Q: The target is phosphoglycolate phosphatase from Hydrogenothermaceae.

Target sequence: MRHLELYIFDLDGTLLDSGKDIALAANYAFEKLNLKTFSEEEIISKVGYGAKKLIEDLIPEYPQEIKDKALEYFKEFYYSNPVIYSKLYDGAEETLKKLKELSKKVAVVTNKYEALSTEILKKLNVIDYIDLVVGADTTSEKKPHPLPVFYTLEKLKSDKDKSIIIGDSETDVLTGKNAGIKTALVLQGYGNKDLALSLNPDYVLDSLKFI

Starting minibinder sequence: SLKEQLKEMSKRLDSIWDRGDPYRKGSPSKDNLKKFKELMQQYQDLSKEYYIVYMAYMEELRQ

Structure prediction before any mutation:
Amino acid sequence: MRHLELYIFDLDGTLLDSGKDIALAANYAFEKLNLKTFSEEEIISKVGYGAKKLIEDLIPEYPQEIKDKALEYFKEFYYSNPVIYSKLYDGAEETLKKLKELSKKVAVVTNKYEALSTEILKKLNVIDYIDLVVGADTTSEKKPHPLPVFYTLEKLKSDKDKSIIIGDSETDVLTGKNAGIKTALVLQGYGNKDLALSLNPDYVLDSLKFI
Amino acid sequence: SLKEQLKEMSKRLDSIWDRGDPYRKGSPSKDNLKKFKELMQQYQDLSKEYYIVYMAYMEELRQ
């Protein structure tokens, strides 16, 4: 890991402990539509592929019009309330500071919308450690498609062979494998660890502190 | 054009991805996981070509 130059972090479940705020936004949307709500645990178990997929997985029995409206209310609430309970995982700020001090390039590549991601990072006072934020809407494709990584490599003028993606779920391991860069799985957050491990990440870390 | 090649390759990547979802029918099975990994190898092979064309296209735009 010592000779790496670009560190690409996932946001939800990796840098950001955001499960409560995601659940609050989802249940707000369902209440607005007079639908049943879900436990925080049920909602968090479906995080990783973006808000649209999350809504579709929680209410698959409903028509697309209802899913689309739920996504609209979800976004409305979350953009108005970007940080209620969200906080950084232990070691996240320390690791970002260390990478900055070592003159490494740092990006966030997330299936969360770019503007929301940037606002959250500003409110948590870590945006200045991050050279680029790539959200679900920044390019024409999202994780696990490799384009968000290729975009990052191009924007930050970085070599694939000196780059790593770090995340908590199979989505990030897949993205890194698809892009041909090194992968690190962090054993925290929300991802399905069994599937992620089966994809043979290059590194498995108990926390961000070991970067 | 390089831009058109990228669009075509993205369609091919999407097609491979749509066939390979290990959760398509609920919980993953051993057979579904094997099929998923085989399709993801095809995906990753095409992604190597995509990267080469993408970086060439970005170089073209800089000129």

A: All structures and binding outcomes here come from computed models of the interface, not from measurements.

Q: What happens with Y to Q at position 51 and Y to E at position 54, in the binder's second helix?

A: The pair is predicted to be severely damaging. In the starting design, binder Y51 rests against the target's F150 and K160, while binder Y54 covers its L147, F150 and Y151. The variant has no reliable binding pose. Polar side chains probably suit this largely hydrophobic patch poorly, though neither mutation can be blamed individually.

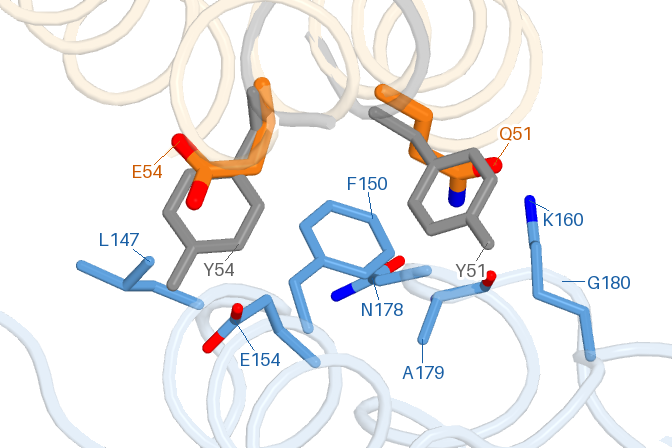
Y to Q at position 51 and Y to E at position 54, overlaid on the earlier pose near target L147, F150 and K160, with old side chains gray, new ones orange and target residues blue. Each close-up shows one of several predicted models, with close polar atoms joined by dashes; the description keeps to bonds found in a majority of the models.

Q: And Y to N at position 43 with Y to F at position 54, in the same helix?

A: This variant is predicted to be damaging. Binder Y43 lies against target P146 and N178, whereas asparagine offers only a hydrogen bond to N178, and binder Q44 loses its own bond to that residue. Binder F54 stays on target L147 and F150 but exchanges Y151 for E154. Losing the ring at 43 may be the cost, but this pairing cannot show that.

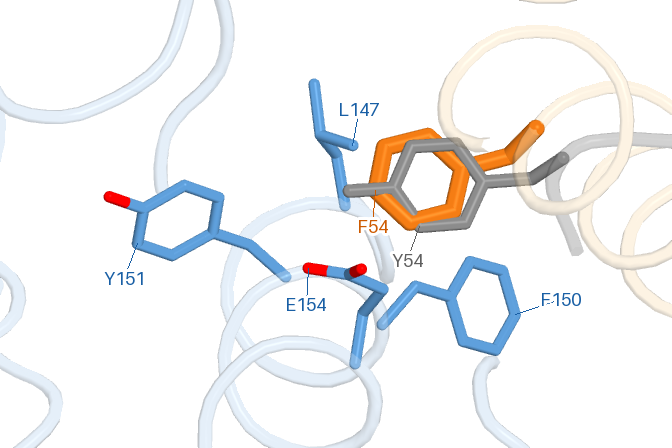
Y to F at position 54, with target L147, F150, Y151 and E154.

Q: What about L to Y at position 33 and Y to N at position 50, both in the second helix?

A: Together they are predicted to be highly damaging. Binder L33 only grazes target L195, while binder Y50 sits against target H145 and F150. With both replaced, the model cannot place the binder reliably. Added bulk at 33, the missing ring at 50, or both could be responsible.

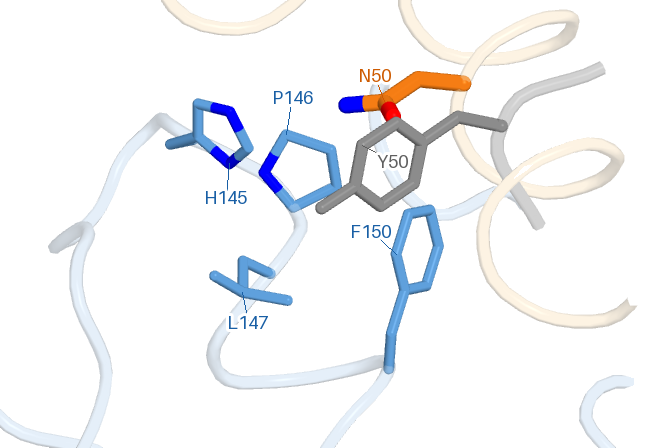
Y to N at position 50, with target H145, P146, L147 and F150.

Q: What does Y to N at position 50 do alone?

A: It too is predicted to be highly damaging, again leaving no dependable pose. This mutation is therefore enough to disrupt the modelled interface without any change at 33. Small, polar asparagine presumably cannot replace the broad face that tyrosine presents to the target's H145 and F150 rings.

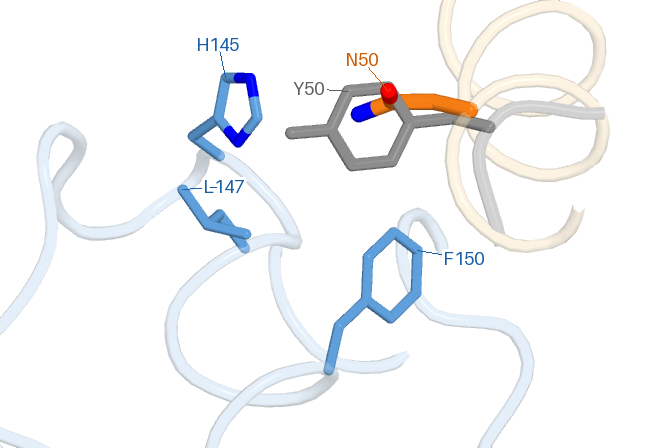
Y to N at position 50, with target H145, L147 and F150.

Q: How does K to L at position 37, in the second helix, fare?

A: It is predicted to be tolerated, roughly matching the starting design, which remains the running best. Binder K37 touches target S198 and hydrogen bonds to its backbone; leucine gives that up and just brushes target L199. Elsewhere, binder S10 gains a hydrogen bond to target E141 and binder Y23 meets target Y49, while binder S47 loses its bond to the backbone of target N178. The gains and losses appear to balance.

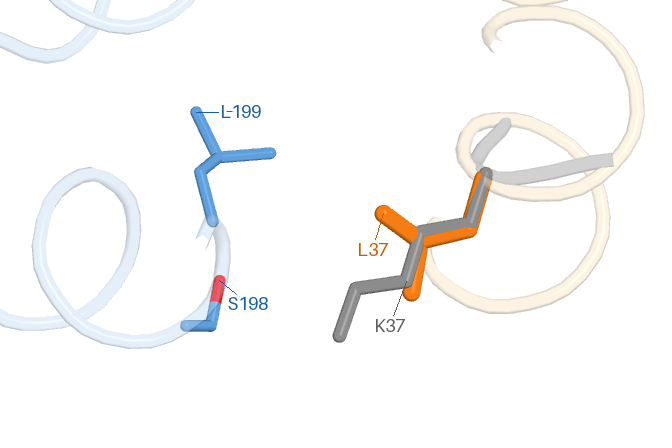
K to L at position 37, with target S198 and L199.

Q: And Y to N at position 43 by itself?

A: The mutation is predicted to be very damaging. Where tyrosine leans on target P146 and N178, asparagine scarcely reaches N178, and binder Q44 also loses its hold there. New contacts from binder L13 to target P146 and binder M40 to target L199 do not compensate. The tyrosine probably fills space that a short amide cannot.

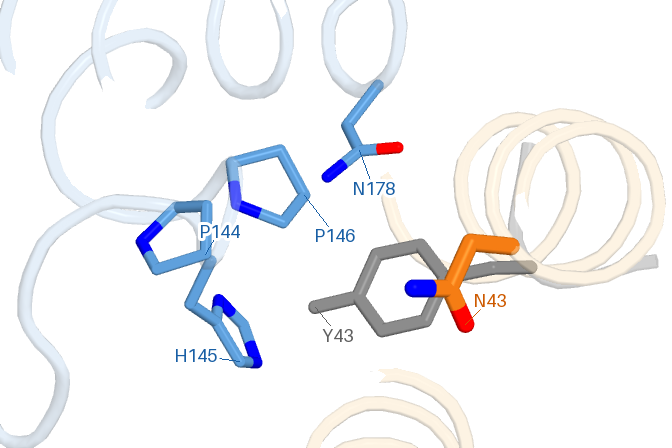
Y to N at position 43, with target P144, H145, P146 and N178.

Q: What comes of Q to R at position 44, in the second helix, with Y to F at position 54?

A: The combination is predicted to be advantageous, and it becomes the running best. Binder R44 keeps glutamine's contact with target K177 but drops those with N178. Binder F54 retains target L147 and F150, and meets E154 instead of Y151, so the hydroxyl seems dispensable on this hydrophobic patch.

Other contacts shift too. Binder S10 hydrogen bonds to target E141, binder W17 reaches target Y49, and binder Y43 moves from target P146 to H145. Binder S47 loses its bond to target N178, and binder M55 leaves target E154. Neither mutation can take sole credit.

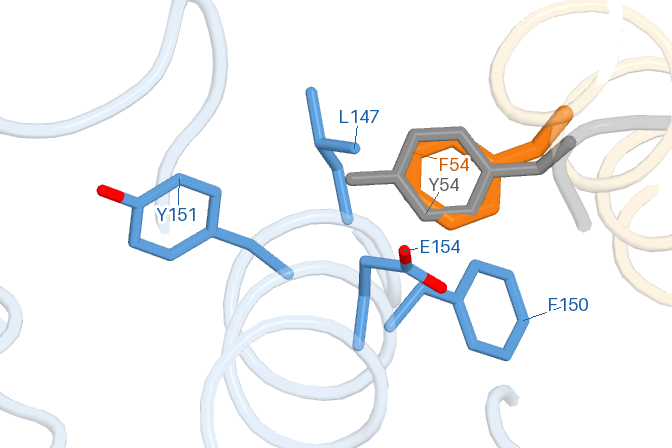
Y to F at position 54, with target L147, F150, Y151 and E154.

Q: With R44 and F54 carried forward, what does K to Y at position 37 do?

A: It is predicted to be strongly damaging. Tyrosine replaces lysine's bond to the backbone of target S198 with a hydrogen bond of its own to that residue, and also lies against target L199. Those contacts look reasonable and do not explain the result. The ring may simply be too bulky or rigid here.

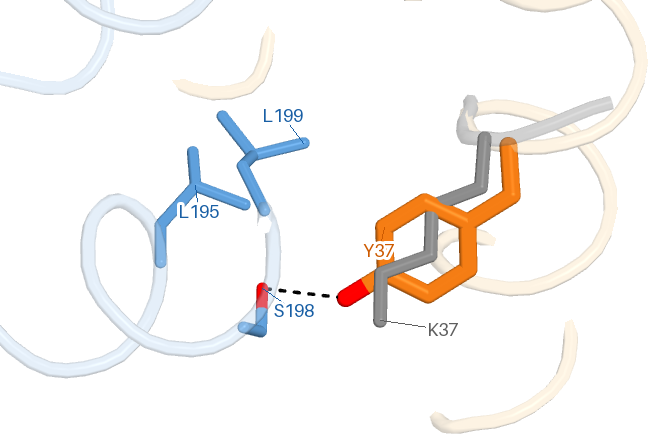
K to Y at position 37, with target L195, S198 and L199.

Q: What about F to W at position 36, in the second helix, with F to D at position 54?

A: This pair is predicted to be severely damaging. Binder F36 nestles against target L174 and L195, and binder F54 against target L147, F150 and E154, but the variant finds no trustworthy pose. Tryptophan might crowd the leucines, while aspartate would put a negative charge beside hydrophobic residues and the acidic E154. Their effects cannot be separated.

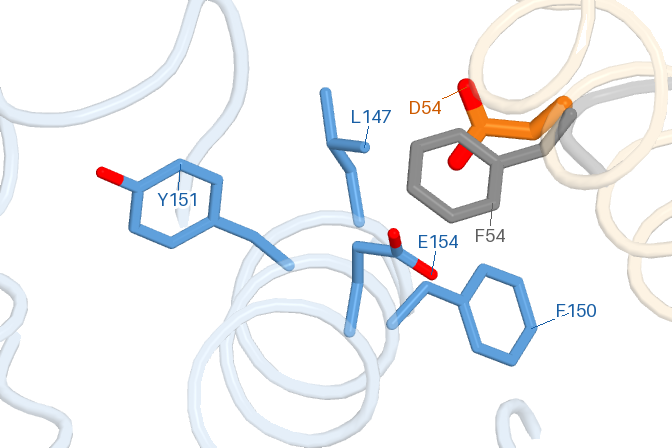
F to D at position 54, overlaid on the earlier pose, with target L147, F150, Y151 and E154.

Q: What does K to L at position 37 do now that R44 and F54 are present?

A: Here it is predicted to be advantageous, and L37 joins the running best. Leucine gives up lysine's contacts with target S198 and now settles against target L199, a natural hydrophobic partner. Binder R24 gains contact with target Y49 and a salt bridge to target E170, though it also nears the positive K53. Binder Y23 leaves target E170, and binder F36 leaves target L174. Since this mutation is merely tolerated in the starting design, its value seems to depend on how the rest of the binder sits.

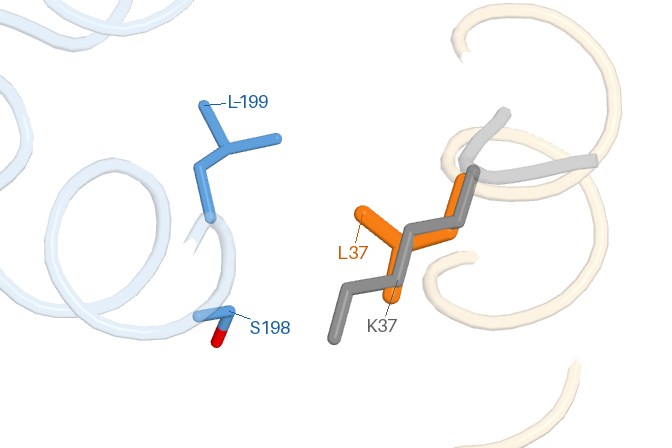
K to L at position 37, with target S198 and L199.

Q: And W to M at position 17, in the first helix, with L to Q at position 37?

A: The variant is predicted to be highly damaging. Binder W17 spans target Y49, P144 and L174, whereas methionine keeps only P144. Binder Q37 abandons target L199 and finds no lasting partner. The salt bridges from binder D21 to target K53 and binder R24 to target E170 also disappear, despite new contacts by binder Y23, F36 and Y43. Both mutations reduce hydrophobic coverage, so either could contribute.

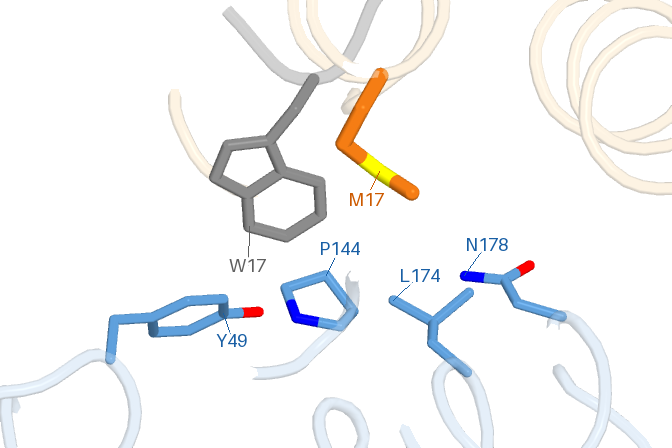
W to M at position 17, with target Y49, P144, L174 and N178.

Q: How does D to N at position 14, in the first helix, turn out?

A: It is predicted to be very damaging. Binder D14 sits near the similarly charged target E141, and asparagine replaces that apparent repulsion with a hydrogen bond. However, binder R24 loses its salt bridge to target E170 and its contact with target L195, which binder Y23 now touches. The local chemistry does not account for the outcome; the changes farther away may outweigh it.

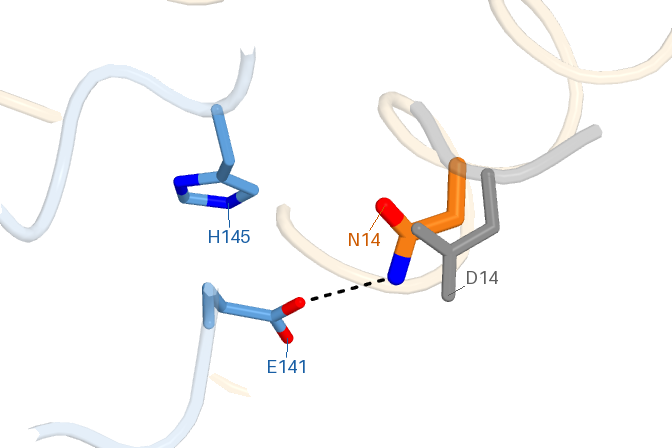
D to N at position 14, with target E141 and H145.

Q: What about P to E at position 28, in the loop between the binder's helices?

A: This mutation is predicted to be advantageous, so E28 enters the running best alongside L37, R44 and F54. Neither proline nor glutamate makes sustained contact with the target, so contacts offer no explanation. A change in the loop's flexibility or charge is one possibility.

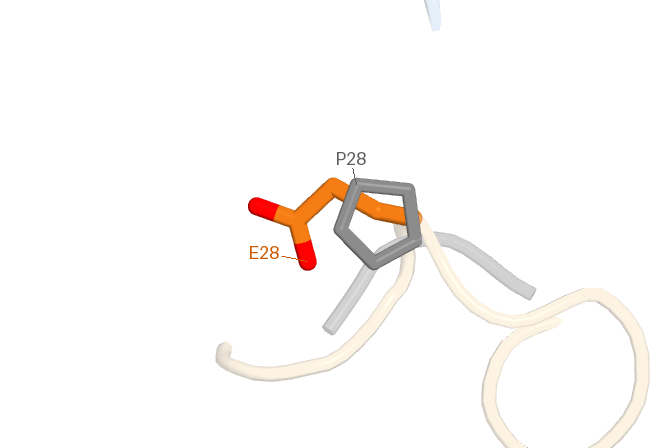
P to E at position 28, with no target residue close enough to be drawn.

Q: And S to M at position 47, in the second helix?

A: It is predicted to be severely damaging. Binder S47 tucks against target P146 and N178, and with methionine there the model gives no credible pose. The space probably suits a small side chain, and a long one may push the helix away.

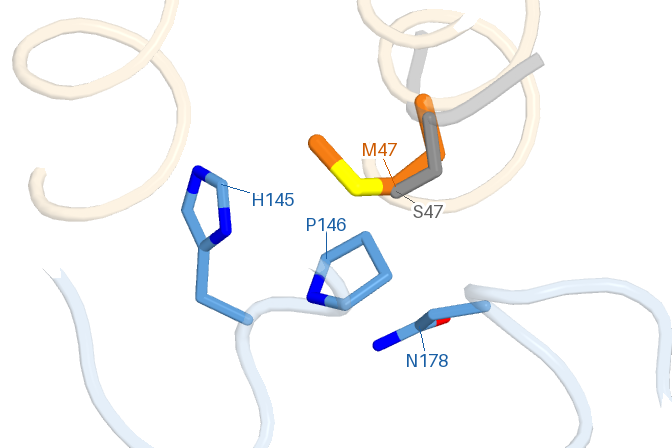
S to M at position 47, with target H145, P146 and N178.

Q: What happens with R to E at position 44?

A: The charge reversal is predicted to be tolerated, with essentially no change, and the running best keeps R44. Both side chains lie against target K177, and glutamate forms no salt bridge with it in the model. This suggests that contact along the side chain matters more than its charge.

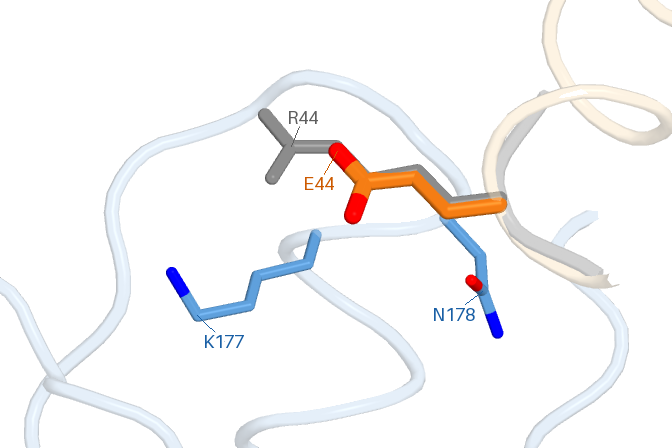
R to E at position 44, with target K177 and N178.

Q: Which design is best overall?

A: It carries P to E at position 28, K to L at position 37, Q to R at position 44 and Y to F at position 54. It has a confidently modelled interface and is predicted to bind far better than the starting design.

Final sequence: SLKEQLKEMSKRLDSIWDRGDPYRKGSESKDNLKKFLELMQQYRDLSKEYYIVFMAYMEELRQ

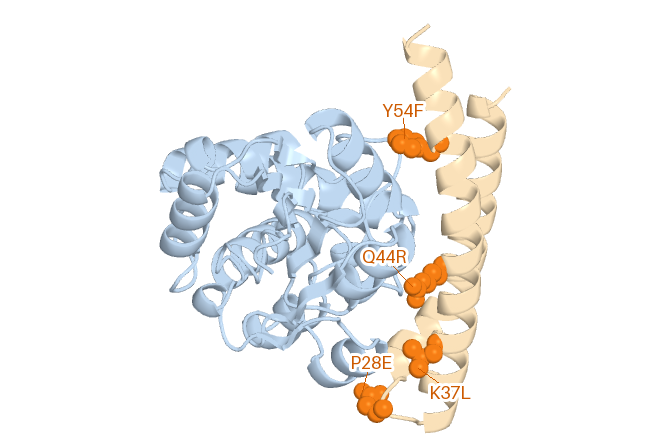
The whole final complex, with the target pale blue, the binder pale orange and the side chains that differ from the start as orange spheres.

Q: What does this target want from a binder?

A: The predictions favor aromatic side chains along the second helix. The clearest cases are binder Y43, against target P144, H145 and N178, and binder Y50, against target H145, L147 and F150. Binder Y51 and F54 extend the coverage around target F150, and binder W17 spans target Y49, P144 and L174, although the evidence for these comes from paired mutations.

They also favor a small residue at binder position 47 and, with R44 and F54 present, leucine at 37 facing target L199. Position 44 accepts either charge, and glutamate is preferred to proline at loop position 28. Salt bridges from binder D21, R24, K25 and R62 to target K53, E170, D57 and E154, respectively, accompany this packing.

The predictions argue against asparagine at binder positions 14, 43 and 50, tyrosine at 37, methionine at 47 and, less certainly, acidic residues at 54. A new hydrogen bond is not enough to justify a mutation when packing or salt bridges are lost with it.